User: The target is an RloB-like protein.

Target sequence: MGRFRRSFSRTYGQRSYKKLFVIATEGKKTEPAYFRMLADSSKLVKIKCIKGDAKSAPGYVLKRMVLCLQEEDLQKGDEAWIVIDQDQWEEHQMETLFVWEKATENRGIALSNPNFEYWLLLHFEEGTKLAHAEDCSRRLKKYIPGYDKGIDPGHFTSEQVRQAVERARARTKGKPAACFGSTSVYRLVENILTARD

Starting minibinder: MTERERLFQEEMRAVGSRVIDKFKDPEKRRAFEELLEKREYTYEDLEQFIMLLWSIESGVSEDVIMDVFEEFLSIVFKYQQ

Modelled complex:
Amino acid sequence: MGRFRRSFSRTYGQRSYKKLFVIATEGKKTEPAYFRMLADSSKLVKIKCIKGDAKSAPGYVLKRMVLCLQEEDLQKGDEAWIVIDQDQWEEHQMETLFVWEKATENRGIALSNPNFEYWLLLHFEEGTKLAHAEDCSRRLKKYIPGYDKGIDPGHFTSEQVRQAVERARARTKGKPAACFGSTSVYRLVENILTARD
Amino acid sequence: MTERERLFQEEMRAVGSRVIDKFKDPEKRRAFEELLEKREYTYEDLEQFIMLLWSIESGVSEDVIMDVFEEFLSIVFKYQQ
């Protein structure tokens, strides 16, 4: 291996795509599958997912992102995003993520309250009258039989993704992050769709 | 140096003392000491704190590292805000 460093992008800046999104997730299955699905047909966008593991607290998600970025050859315009659920974390645990986001350009925090399943639910409905985090996954299973076995590209039409963005924006923009029934995942999705198209 | 600046540096050094002896690499220990002595912190400086803390390979758990970093943040925001 000599002095050569390896990365998931070409070390010498030769790319077959225009924009890389590095996405660290709290979960290990659902979130990575979703974001890869969004970019699957595009040659302009690459998604690199850093999957969650048993250590899902915000600081551990951040650590995995930071370690990945030490080895990635990010170029101008590439983005790094942490995708995390609000439903079990204290405000002080979240502040480490916001420090990281503000330290460098093109970083984002995609935060879902209560969880990522709320974001997914918005593809199918307005997501009203939710009382508990479990309501999100319970309702979602009505639309996606076999949800626990993974995300299928056929589960979400382009119109459903657009609707999810609009529904999330309407409930999230201008509101505190702690507001139950909100998600900023739509910001990341908008950026992926813009770069894809 | 103002009394407020003196108190800020005292609080930062107190928190830093929880982990300073865990840095095995002298260059990392010195970098951490230099960060502790700054009078004003940017978000880039705060990121450097957590990166140096994560470079500690043994002698402290990840939970303690996160607690120390959160305490740093609390002190910085108290005095700079």

Reply: All structures and binding effects discussed here are computed, not measured.

User: Binder Glu47 touches target Ala103 and forms a salt bridge with Arg107, while binder Phe77 rests on target Glu95. Does p.Glu47Met + p.Phe77His improve affinity?

Reply: Yes, predicted affinity improves greatly, and this becomes the parent sequence. Met47 lies against target Val99 and Trp100, His77 has no lasting contact, and binder Glu62 loses its salt bridge to target Lys55. Covering that hydrophobic patch plausibly outweighs the losses, though neither substitution is tested alone.

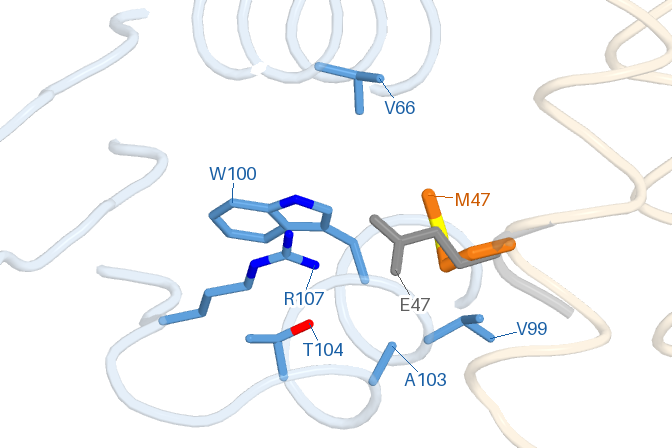
p.Glu47Met near target Val99, Trp100 and Arg107, with the old side chain gray, the new one orange and target residues blue. Only one of the repeated predictions is pictured each time, with dashes for its possible hydrogen bonds; the discussion ignores those that don't recur across predictions.

User: Binder Met47 meets target Val99 and Trp100, and binder Glu62 meets target Tyr60 and Lys63. Is p.Met47Ile + p.Glu62Asp predicted to bind more strongly?

Reply: No, it appears to bind more weakly and is set aside. Both positions keep their partners, including a salt bridge to target Lys63, so the contacts don't explain the drop.

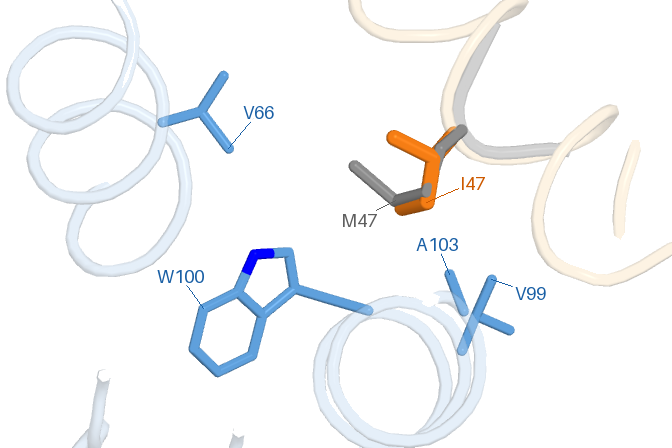
p.Met47Ile beside target Val99 and Trp100.

User: Binder Trp54 covers target Leu62, Lys63 and Val66, and binder Met66 sits on target Gly59. Would p.Trp54Glu + p.Met66Tyr make binding worse or better?

Reply: Far worse, by prediction, so the parent sequence stays. The mutant cannot be placed reliably on the target. Glutamate may strip away hydrophobic cover, or tyrosine may crowd the backbone at target Gly59.

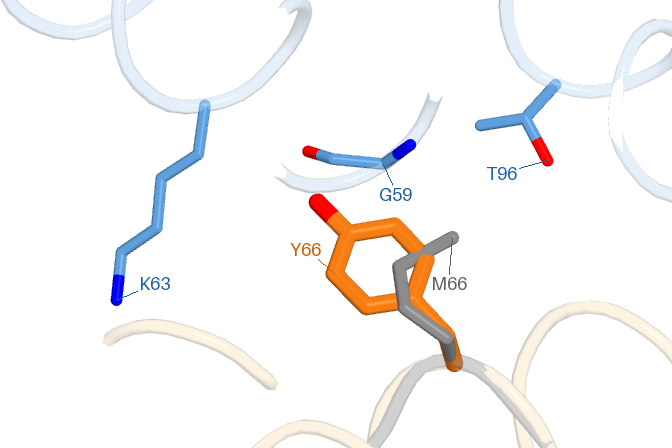
p.Met66Tyr, overlaid on the parent's pose, near target Gly59, Lys63 and Thr96.

User: Binder Met47 contacts target Val99 and Trp100, and binder Asp63 hydrogen-bonds to target Tyr60. Could p.Met47Phe + p.Asp63Ile boost binding?

Reply: No, predicted binding falls sharply, and the pair is dropped. Phe47 reaches target Val66, Trp100 and Ala103, while Ile63 only grazes Tyr60. The lost hydrogen bond, a poorly fitting ring or both could be responsible.

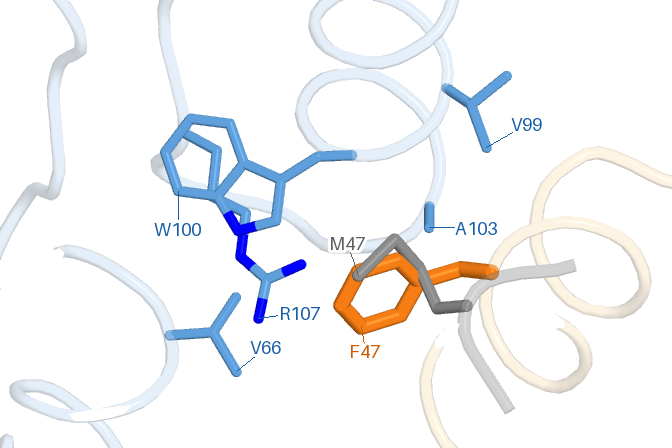
p.Met47Phe among target Val66, Trp100 and Ala103.

User: Binder Met47 touches target Val99 and Trp100, Glu62 pairs with target Lys63, and Phe69 leans on target Thr96. Does p.Met47Glu + p.Glu62Asp + p.Phe69Tyr improve affinity?

Reply: No, predicted affinity is steady, and the parent sequence stands. Glu47 regains target Ala103 and Arg107, the other two keep their partners, and binder Leu73 leaves target Val99. Opposing effects may cancel.

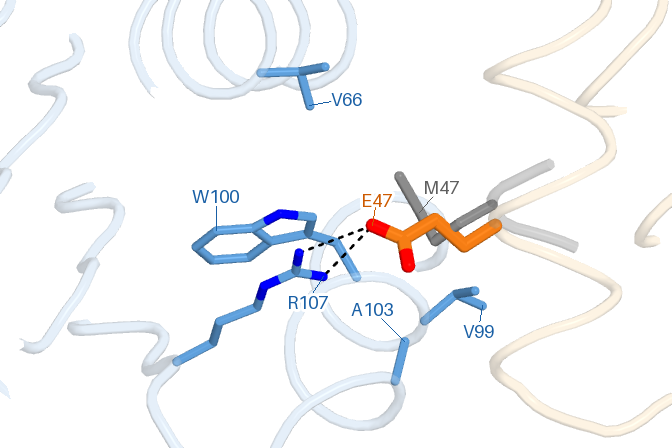
p.Met47Glu near target Val99, Ala103 and Arg107.

User: Binder Glu62 lies against target Tyr60 and Lys63, salt-bridging the latter. Is p.Glu62Asp alone predicted to bind more strongly?

Reply: Yes, it appears to, and it becomes the parent sequence. The contacts are unchanged, though the shorter acid may sit more comfortably. This suggests that isoleucine at binder position 47 caused the earlier drop, perhaps because its branched shape fits less well than flexible methionine.

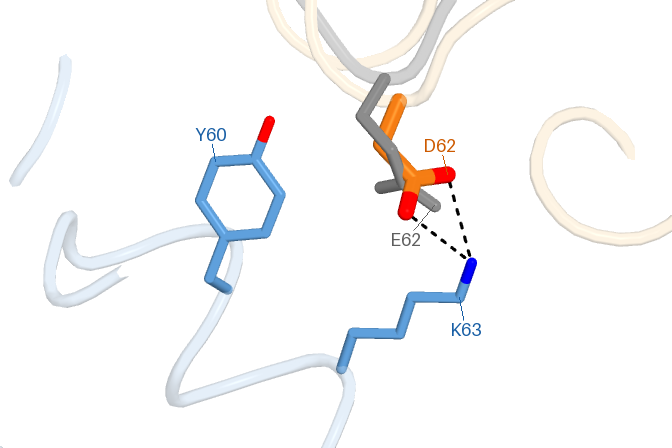
p.Glu62Asp beside target Tyr60 and Lys63.

User: Binder Trp54 covers target Leu62, Lys63 and Val66; Phe69 meets target Thr96; Leu73 spans target Glu95, Thr96 and Val99. Would p.Trp54Tyr + p.Phe69Arg + p.Leu73Val be worse or better?

Reply: Much worse in the predictions, so it is not kept. Tyr54 misses target Leu62, while Arg69 and Val73 touch only target Thr96. Gains elsewhere, including a salt bridge from binder Asp62 to target Lys55, don't compensate. The smaller ring or a partly buried arginine may be costly.

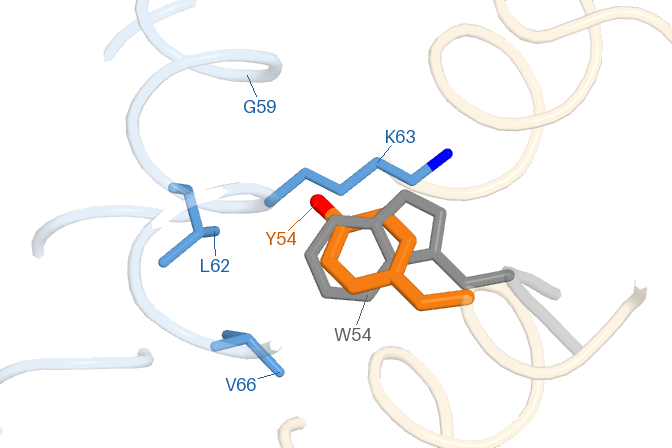
p.Trp54Tyr near target Leu62, Lys63 and Val66.

User: Binder Glu44 and His77 only brush target Ala103 and Glu95, respectively. Could p.Glu44Gln + p.His77Phe boost binding?

Reply: Yes, modelled binding rises, and both carry forward. Gln44 touches target Ala103 and hydrogen-bonds to its backbone, while Phe77 again rests on target Glu95. Either closer contact could account for the gain.

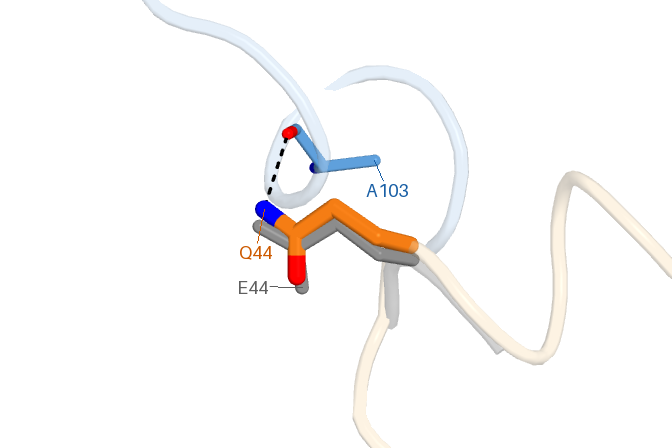
p.Glu44Gln beside target Ala103.

User: Binder Leu46 sits on target Val99, and binder Phe69 on target Thr96. Does p.Leu46Lys + p.Phe69Glu improve affinity?

Reply: No, predicted affinity drops steeply, and the parent sequence stays. Lys46 still touches Val99 and Glu69 hydrogen-bonds to Thr96, but binder Asp62, Met66 and Leu73 each lose packing. Pulling charged groups out of water here probably costs more than that bond repays.

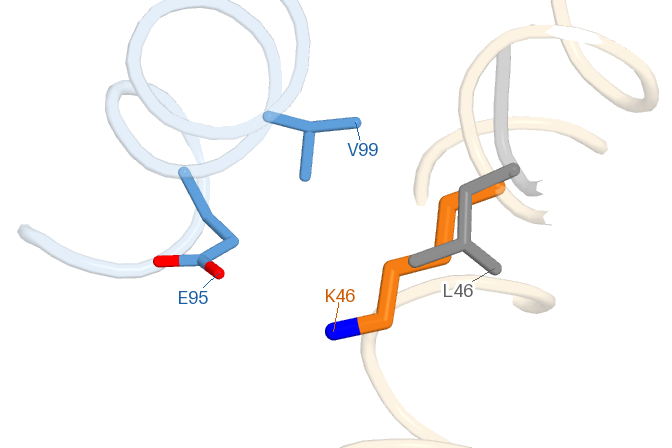
p.Leu46Lys near target Glu95 and Val99.

User: Binder Met12 has no stable target contact, Phe69 meets target Thr96, and Leu73 spans target Glu95, Thr96 and Val99. Is p.Met12Lys + p.Phe69Ala + p.Leu73Val predicted to bind more strongly?

Reply: Yes, it appears stronger and becomes the parent sequence. Lys12 finds no steady partner, Ala69 skims Thr96, and Val73 keeps leucine's contacts. Binder Ile50 now reaches target Thr96, and binder Asp63 and Met66 gain a backbone hydrogen bond and packing, respectively, with target Tyr60. Binder Asp62 loses target Lys63, and Met66 leaves Thr96. Smaller side chains may let the helices settle differently, but no single substitution can be credited.

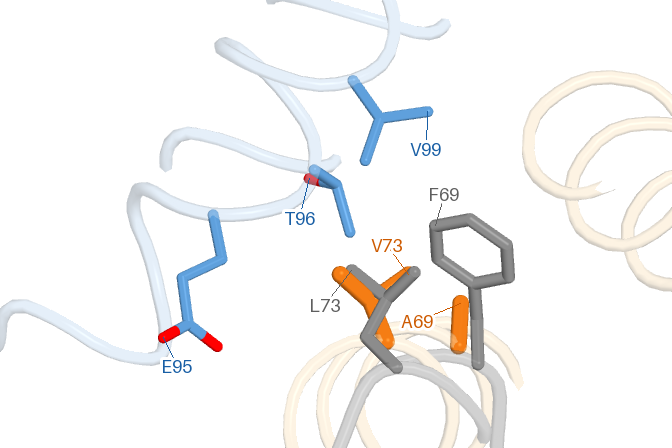
p.Phe69Ala + p.Leu73Val facing target Glu95, Thr96 and Val99.

User: Binder Leu46 touches target Val99, Ala69 skims target Thr96, and Phe77 covers target Glu95 and Val99. Would p.Leu46Phe + p.Ala69Leu + p.Phe77Gly be worse or better?

Reply: Far worse, as computed, and it is discarded. Phe46 keeps Val99 and Leu69 meets Thr96, but Gly77 loses its hold, and binder Met47, Ile50 and Met51 each lose packing. Added bulk may wedge the surfaces apart, while glycine removes a ring and may loosen the helix.

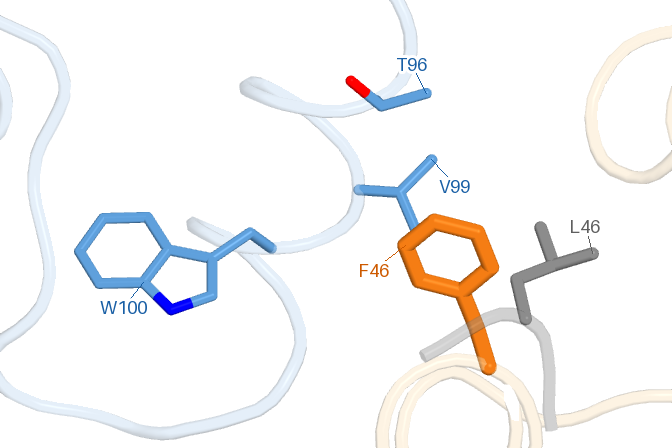
p.Leu46Phe near target Thr96, Val99 and Trp100.

User: Binder Met66 contacts target Gly59, Tyr60 and Lys63, and binder Glu70 contacts target Gln93. Could p.Met66Gln + p.Glu70Leu boost binding?

Reply: No, binding is expected to stay level, so neither is kept. Gln66 trades Lys63 for a hydrogen bond to Gly59's backbone, and Leu70 adds target Thr96. Binder Val73 loses Thr96, and binder Ser74 loses its hydrogen bond to target Glu95, so the exchanges seem to balance.

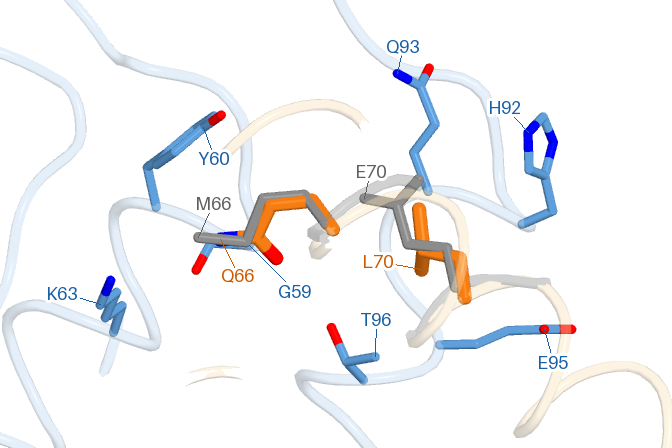
p.Met66Gln + p.Glu70Leu near target Gly59, Tyr60, Gln93 and Thr96.

User: Binder Gln44 hydrogen-bonds to the backbone of target Ala103. Does p.Gln44Glu improve affinity?

Reply: No, predicted affinity holds steady, and Gln44 remains. Glu44 hardly reaches Ala103, so the bond seems to matter little. Restoring binder Phe77 therefore probably drove the earlier paired gain.

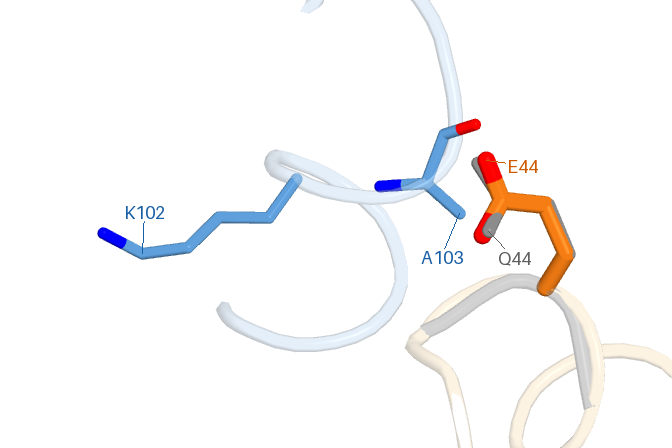
p.Gln44Glu beside target Lys102 and Ala103.

User: Binder Met51 rests on target Val66, and binder Glu70 on target Gln93. Is p.Met51Leu + p.Glu70Leu predicted to bind more strongly?

Reply: No, it appears comparable, leaving the parent sequence unchanged. Leu51 only grazes Val66. Leu70 again adds target Thr96, while binder Val73 and Ser74 lose the same contacts as before, suggesting that packing is merely redistributed.

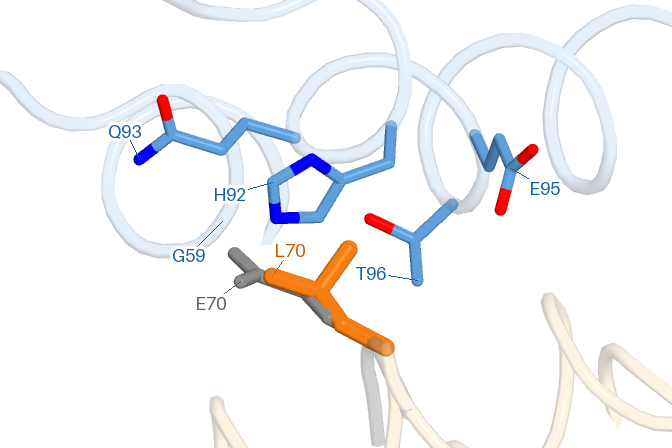
p.Glu70Leu near target Gln93, Glu95 and Thr96.

User: Binder Tyr43 covers target Val99, Lys102 and Ala103; Leu46 touches target Val99; Phe77 covers target Glu95 and Val99. Would p.Tyr43Phe + p.Leu46Val + p.Phe77Asp be worse or better?

Reply: Worse, by prediction, so it is not adopted. Phe43 and Val46 keep their partners, but Asp77 puts a negative charge beside Glu95. Repulsion and the missing ring are plausible causes, though the other substitutions may contribute.

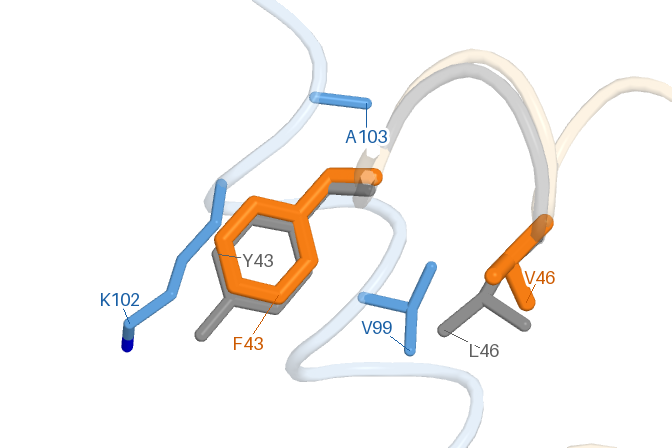
p.Tyr43Phe + p.Leu46Val facing target Val99, Lys102 and Ala103.

User: Which design ranks best overall?

Reply: The one carrying p.Met12Lys + p.Glu44Gln + p.Glu47Met + p.Glu62Asp + p.Phe69Ala + p.Leu73Val. It is predicted to bind far better than the start, with a confidently modelled interface.

Final sequence: MTERERLFQEEKRAVGSRVIDKFKDPEKRRAFEELLEKREYTYQDLMQFIMLLWSIESGVSDDVIMDVAEEFVSIVFKYQQ

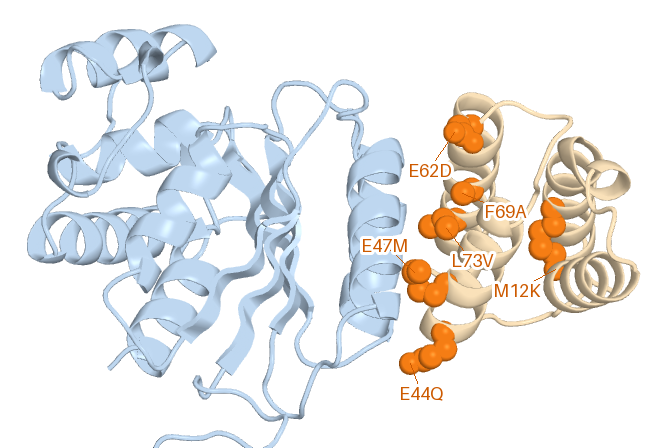
The final complex, with the target pale blue, the binder pale orange and side chains that differ from the start as orange spheres.

User: What does this target want from a binder?

Reply: The predictions favor hydrophobic cover around target Val99 and Trp100: an aromatic ring at binder position 43, leucine at 46, flexible methionine at 47 and phenylalanine at 77, with compact Ala69 and Val73 facing target Thr96. On the neighboring target helix, they favor binder Trp54 across Leu62, Lys63 and Val66, with binder Asp62, Asp63 and Met66 around target Tyr60. Binder positions 44, 51, 66 and 70 appear to tolerate some change.

They disfavor isoleucine at 47 and, on evidence from combined substitutions only, replacing Trp54 or Asp63, adding charge or bulk at 46 and 69, and putting glycine or an acid at 77.